Student: How can a binder cover exposed strands where greasy side chains lie among charged and polar ones? The target is an (S)-ureidoglycine aminohydrolase cupin domain-containing protein from Micrococcales.

Its sequence: MSYRLWAREDLRTGIWEVTPGEFKSTRPGYDEICQILSGSGTITEPDGSSFEIGPGTLFVTPAGWEGHWTIRETVRKMWVVKNVPADAEQ

The starting 89-residue minibinder: MAKKKSSSKEILKASKKQIKKLKKIIKKLNKATGGKEKGDVASIPLLDEDGNIQYLNTKIYPEFSEEALKLWQELLIPLFLIYQENKKQ

Tutor: It must bury nonpolar surface without stranding polar groups away from water or partners. Every structure and binding outcome here is computed, not measured. Each trial alters the best binder so far, the incumbent, and is judged against it.

Student: Tyr61 to Phe with Phe80 to Leu would impair recognition. True?

Tutor: Not true; predicted recognition improves, making this the incumbent. Loop residue 61, shedding its hydroxyl, now grazes target Leu37. In the second helix, Leu80 gives up target Glu32 but keeps Asp31, Ile33, Val80, Val81 and Lys82. Binder Leu81 gains target Lys82, while binder Lys87 loses its salt bridge to target Asp31. Neither substitution earns sole credit.

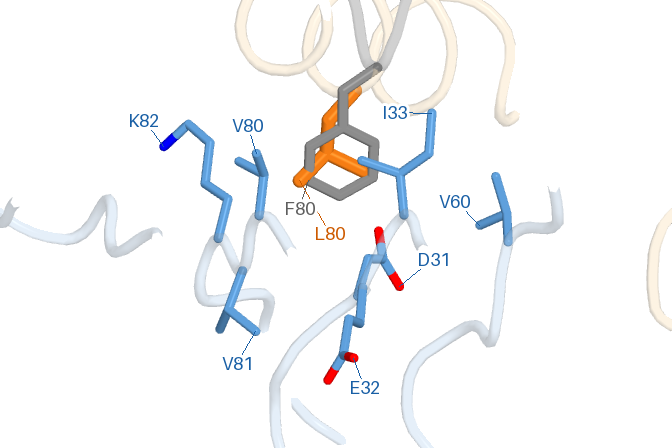
Phe80 to Leu, old side chain gray and new orange, with target residues including Ile33, Val80 and Lys82 in blue. Throughout, dashed lines are the polar contacts of just the one model drawn; the text counts only contacts that most of the models share.

Student: Would one anticipate weaker binding from Ala42 to Gly with Ile60 to Glu?

Tutor: Yes, much weaker binding is predicted, with no reliable placement. Strand residue Ala42 brushes target Gln35 and Gly56, and loop residue Ile60 rests on target Pro55 and Gly56. Glycine may loosen the strand, and glutamate may be costly to bury.

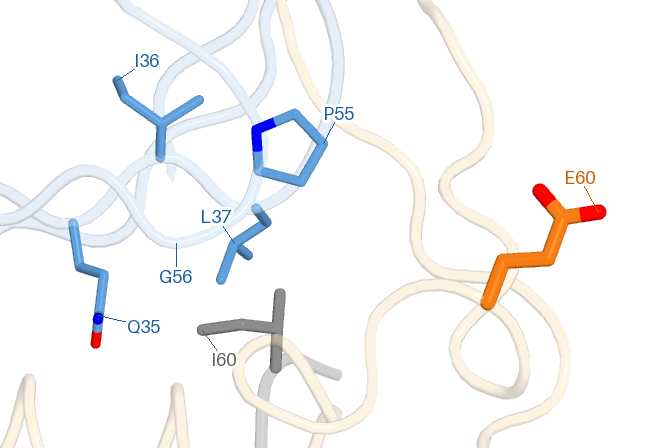
Ile60 to Glu, overlaid on the incumbent's pose near target Pro55 and Gly56.

Student: Are Lys4 to Glu, Leu80 to His, Gln84 to His and Gln89 to Glu harmful or helpful together?

Tutor: Very harmful, apparently; the prediction finds no convincing complex. Lys4 and Gln89 have no steady partners, but Leu80 covers nonpolar surface and Gln84 hydrogen-bonds to the target's Asp31 and Lys82 backbone. Rigid, polar histidine may suit neither job.

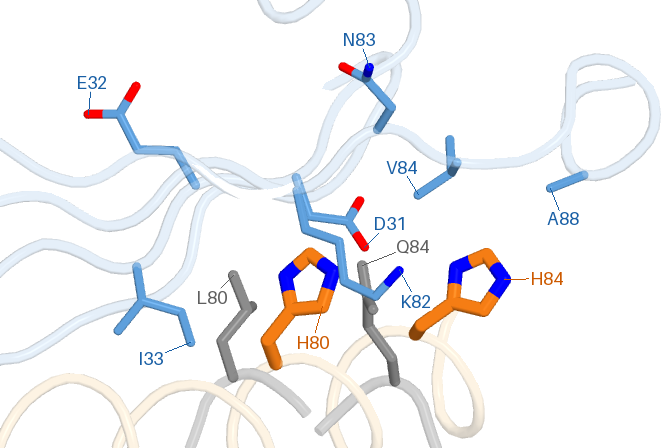
Leu80 to His and Gln84 to His, near target Asp31, Ile33 and Lys82.

Student: Does Lys3 to Tyr with Tyr83 to Asp improve binding?

Tutor: No, predicted binding is far worse, and the pose uncertain. Lys3 has no lasting contact, whereas helical Tyr83 lies against target Asp31 and Val60. Aspartate would remove that cover and could repel target Asp31.

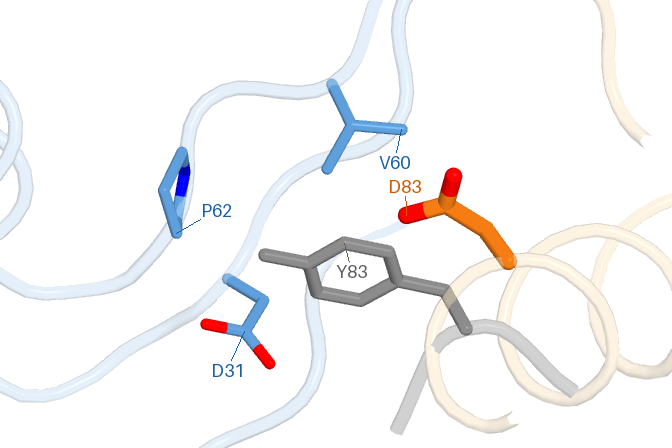
Tyr83 to Asp, beside target Asp31, Val60 and Pro62.

Student: Would I regret ordering Ala2 to Glu, Leu76 to Phe, Leu79 to Lys and Tyr83 to Trp together?

Tutor: Probably; modelled binding falls sharply, without a dependable pose. Ala2 is unengaged, but both helical leucines meet target Ile33, and Leu76 also meets target Met78 and Val80. Bigger rings might crowd the interface, while lysine brings charge to a greasy patch.

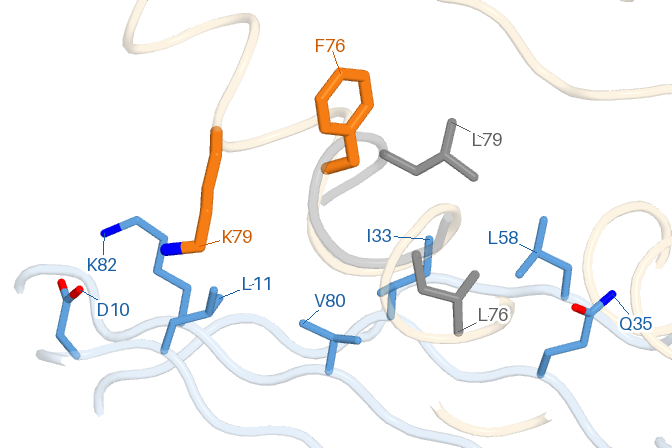
Leu76 to Phe and Leu79 to Lys, overlaid on the incumbent's pose near target Ile33 and Val80.

Student: Phe61 to Arg with Glu63 to Asp would impair recognition. True?

Tutor: True, severely, in the prediction, and no trustworthy arrangement emerges. Glu63 has no steady contact and Phe61 only skims target Leu37. Arginine may suit that nonpolar neighbor poorly or disturb the binder's loop.

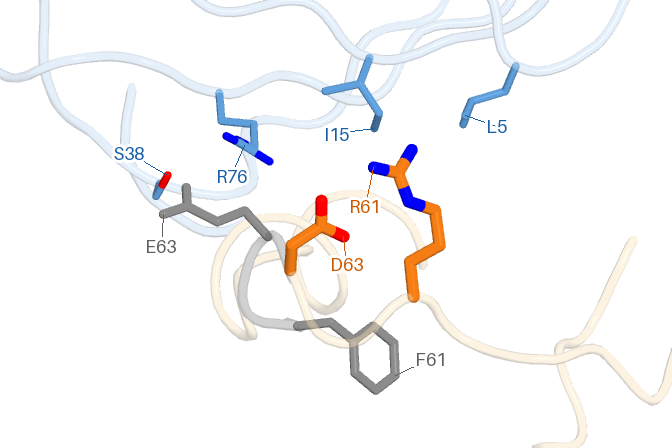
Phe61 to Arg and Glu63 to Asp, overlaid on the incumbent's pose near target Ser38 and Arg76.

Student: Would one anticipate weaker binding from Ala2 to Tyr, Glu63 to Gln, Leu69 to Ala and Gln84 to Tyr?

Tutor: Yes, far weaker binding is expected, with the placement unresolved. The first two positions lack stable contacts. Alanine probably shortens helical Leu69's reach to target Met78, and tyrosine may forfeit Gln84's hydrogen bonds.

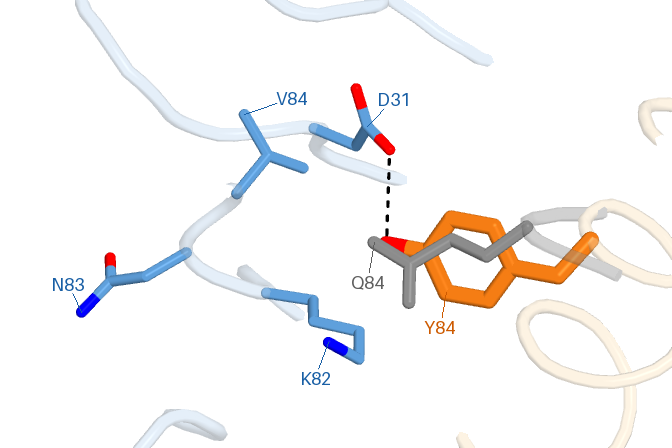
Gln84 to Tyr, near target Asp31 and Lys82.

Student: Are Lys27 to Asn, Glu63 to Asn, Leu69 to Met and Leu79 to Ile harmful or helpful?

Tutor: Harmful, by the prediction, which leaves the pose in doubt. Only the leucines contact the target, at its Met78 and Ile33 respectively. Isoleucine branches near the backbone and favors helices less, though any of the four could be responsible.

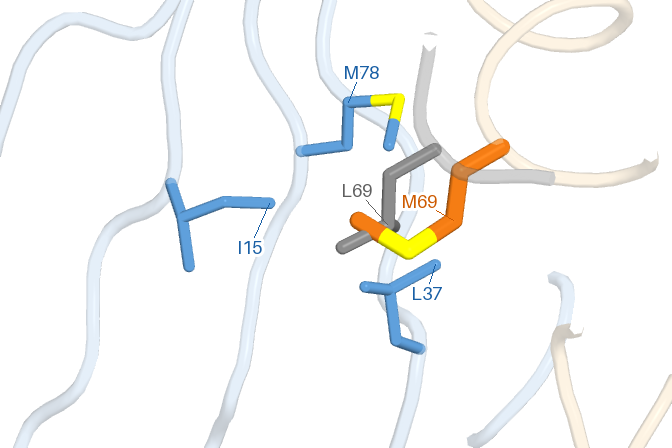
Leu69 to Met, near target Ile15, Leu37 and Met78.

Student: Does Lys3 to Leu with Ser6 to Arg improve binding?

Tutor: No, computed binding is much worse, with no credible docking. Of these loop residues, only Ser6 touches the target, lightly, at its Glu45. Arginine might seem a natural partner, but perhaps it is too bulky.

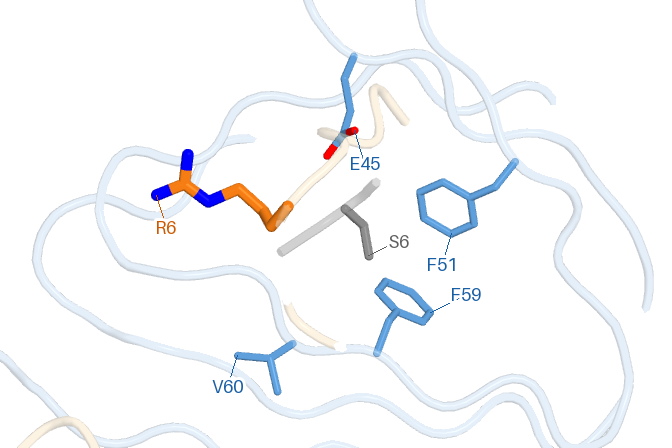
Ser6 to Arg, overlaid on the incumbent's pose near target Glu45 and Phe51.

Student: Would I regret ordering Lys3 to Glu with Glu63 to Asp?

Tutor: Not really; predicted binding is about the same, and the incumbent stays. Neither position holds the target before or after. That tolerance suggests Arg61 is the trouble in the earlier trial containing Asp63.

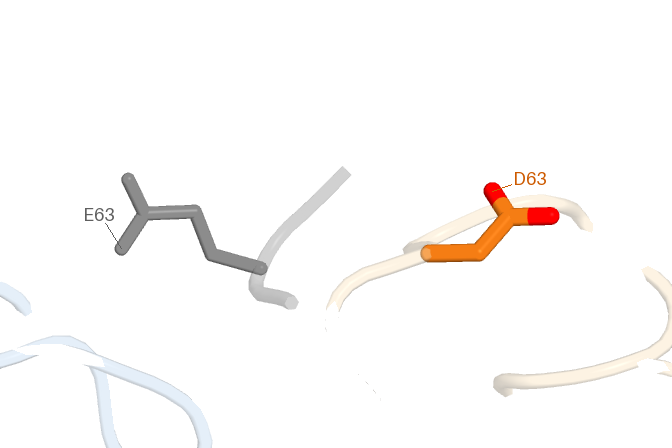
Glu63 to Asp, with the incumbent overlaid on the new pose and no target residue near enough to draw.

Student: Ala2 to Ser, Ile60 to Pro, Glu63 to Asn and Gln84 to Glu would impair recognition. True?

Tutor: True; predicted recognition suffers greatly, and the binder has no assured position. Proline could distort the loop facing target Pro55 and Gly56, while Glu84 would replace a hydrogen-bond donor with negative charge beside target Asp31.

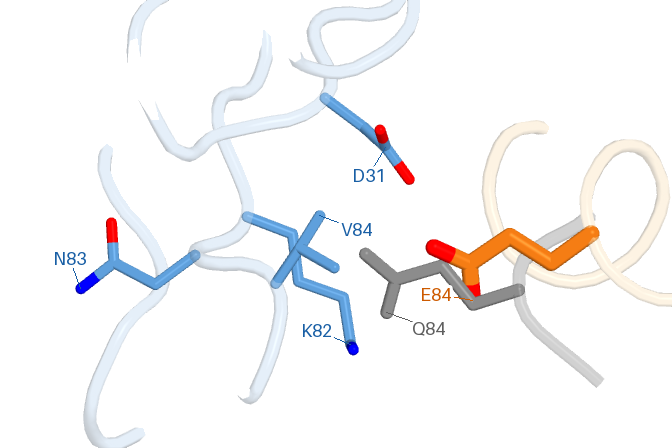
Gln84 to Glu, near target Asp31 and Lys82.

Student: Would one anticipate weaker binding from Trp72 to His with Leu80 to Phe?

Tutor: No, better binding is predicted, and both carry forward. Helical His72 keeps target Met78 but loses Gln35, which binder Leu76 picks up. Phe80 adds target Leu11 and Glu32. Binder Asp40 and Phe64 gain target Pro55 and Arg76 respectively, while binder Leu81 leaves target Lys82. A smaller ring at 72 may let the helix settle differently, but its effect isn't isolated.

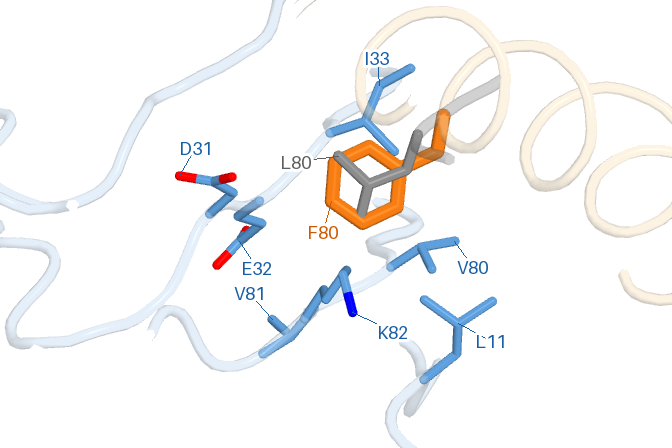
Leu80 to Phe, near target Leu11, Glu32, Ile33 and Val80.

Student: Are Lys59 to Pro, Glu63 to Gln, Leu69 to Met and Phe80 to Leu harmful or helpful?

Tutor: Very helpful, by the prediction; this becomes the incumbent. Position 59 stays without steady contact, Gln63 now brushes target Arg76, and Met69 retains target Ile15 and Met78. Leu80 narrows its reach to target Ile33, Val80, Val81 and Lys82. Binder Ile60 gains target Pro55, and binder Pro62 meets target Ser38 and hydrogen-bonds through its backbone to target Arg76, which binder Phe64 releases. Proline at 59 may organize the adjoining loop, but credit belongs to the set.

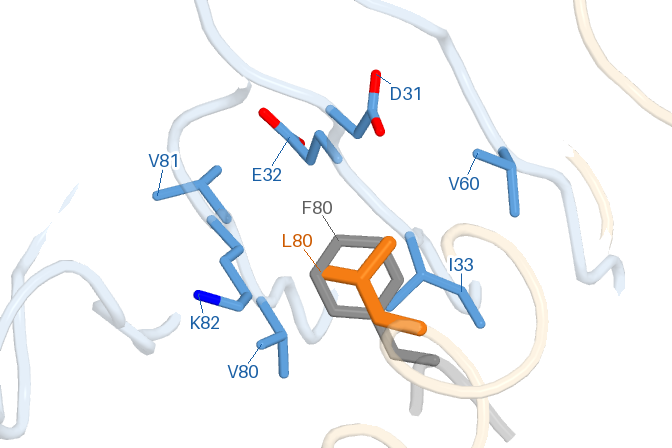
Phe80 to Leu, near target Ile33, Val80, Val81 and Lys82.

Student: Does Lys5 to Leu with Leu79 to Ile improve binding?

Tutor: No, modelled binding drops steeply, and the pose is unreliable. Loop residue Lys5 leans on target Gly64, while Leu79 just reaches target Ile33. Such modest contacts don't readily explain the loss.

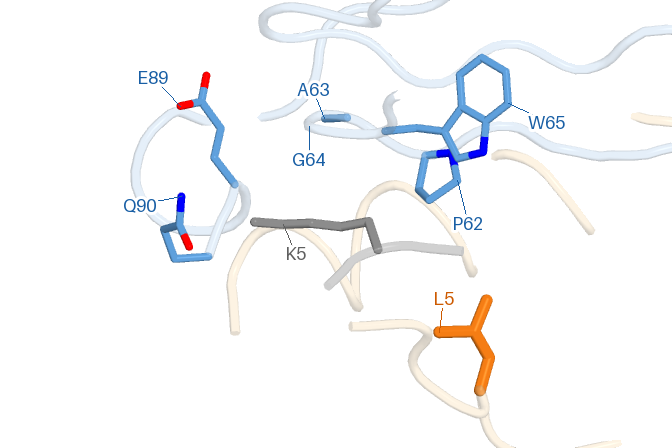
Lys5 to Leu, overlaid on the incumbent's pose near target Gly64 and Trp65.

Student: Would I regret ordering Lys4 to Ile with Lys38 to Asn?

Tutor: Probably; predicted binding gets worse. Position 4 loses a faint touch on target Gly64, and loop position 38 has no steady partner either way. Losing two positive charges might matter; the contacts say little.

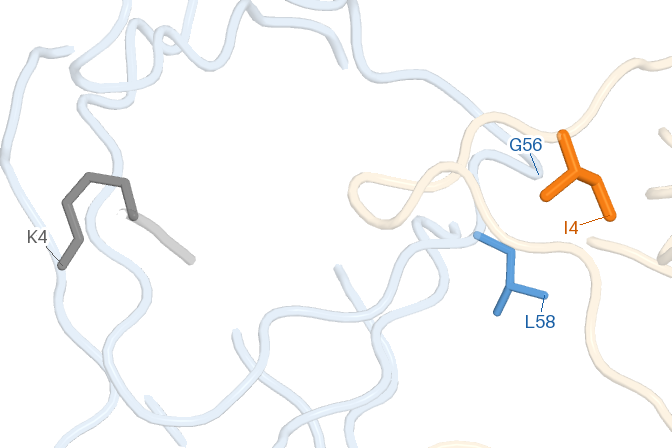
Lys4 to Ile, with the incumbent overlaid on the new pose near target Gly56 and Leu58.

Student: Ser6 to Thr with Ile44 to Ala would impair recognition. True?

Tutor: True, and the predicted loss is large. Position 6 loses light contacts with target Glu45, Pro62 and Trp65, and strand position 44 loses target Leu58. The pose shifts: the second helix gains contacts with target Ile33 and Lys82, but binder Ala42 leaves target Gly56 and binder Ile60 leaves target Leu37 and Pro55. Ile44's bulk plausibly anchors that side, though Thr6 may contribute to the loss.

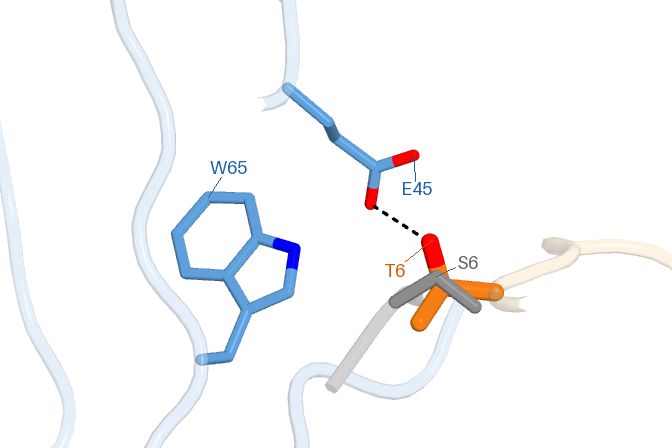
Ser6 to Thr, near target Glu45 and Trp65.

Student: Would one anticipate weaker binding from Lys4 to Ile with Leu79 to Ile?

Tutor: Yes, far weaker binding is predicted, without a settled pose. The original residues only graze target Gly64 and Ile33. Every variant carrying Ile79 lacks a reliable pose, which casts suspicion on branching there, though it never appears alone.

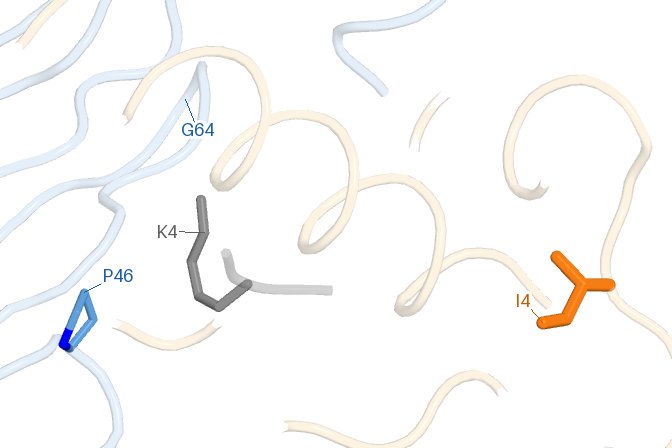
Lys4 to Ile, overlaid on the incumbent's pose near target Pro46 and Gly64.

Student: Which design is best overall?

Tutor: The incumbent, with Pro59, Phe61, Gln63, Met69, His72 and Leu80, is predicted to bind far better than the start.

Its sequence: MAKKKSSSKEILKASKKQIKKLKKIIKKLNKATGGKEKGDVASIPLLDEDGNIQYLNTPIFPQFSEEAMKLHQELLIPLLLIYQENKKQ

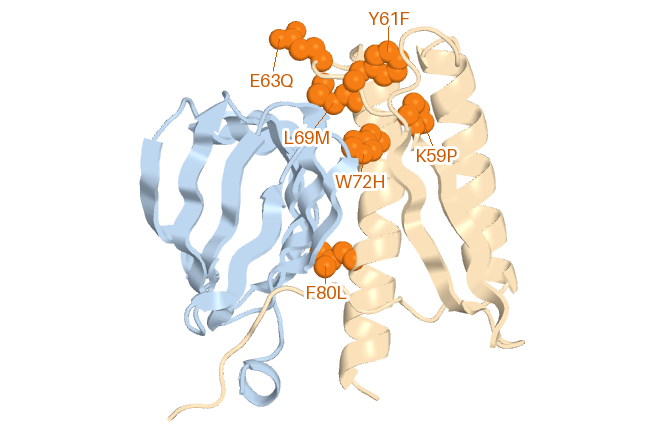
The final complex, target pale blue and binder pale orange, with side chains that differ from the start as orange spheres.

Student: What does this target want from a binder?

Tutor: The predictions favor a nonpolar helical face, with binder Met69, Leu76, Ile77 and Leu80 covering target Trp6, Ile15, Ile33, Met78 and Val80, and binder Tyr83 over target Val60. Both leucine and phenylalanine at 80 appear in improved designs. Polar partners complete the face: binder His72, Gln73 and Gln84 hydrogen-bond to target Gln35, Thr13 and Asp31 respectively.

Beyond the helix, they favor hydrophobic bulk at binder Ile44 and Ile60, against target Leu58 and the Leu37 and Pro55 patch, with binder Ser7, Ser8 and Pro62 hydrogen-bonding to target Glu45, Val60 and Arg76. They disfavor variants with charge at binder 60, 61 or 79, acids facing target Asp31, alanine at 44 or 69, histidine at 80, isoleucine at 79, or replacements at 4 through 6. Since substitutions come in groups, each warning is an inference.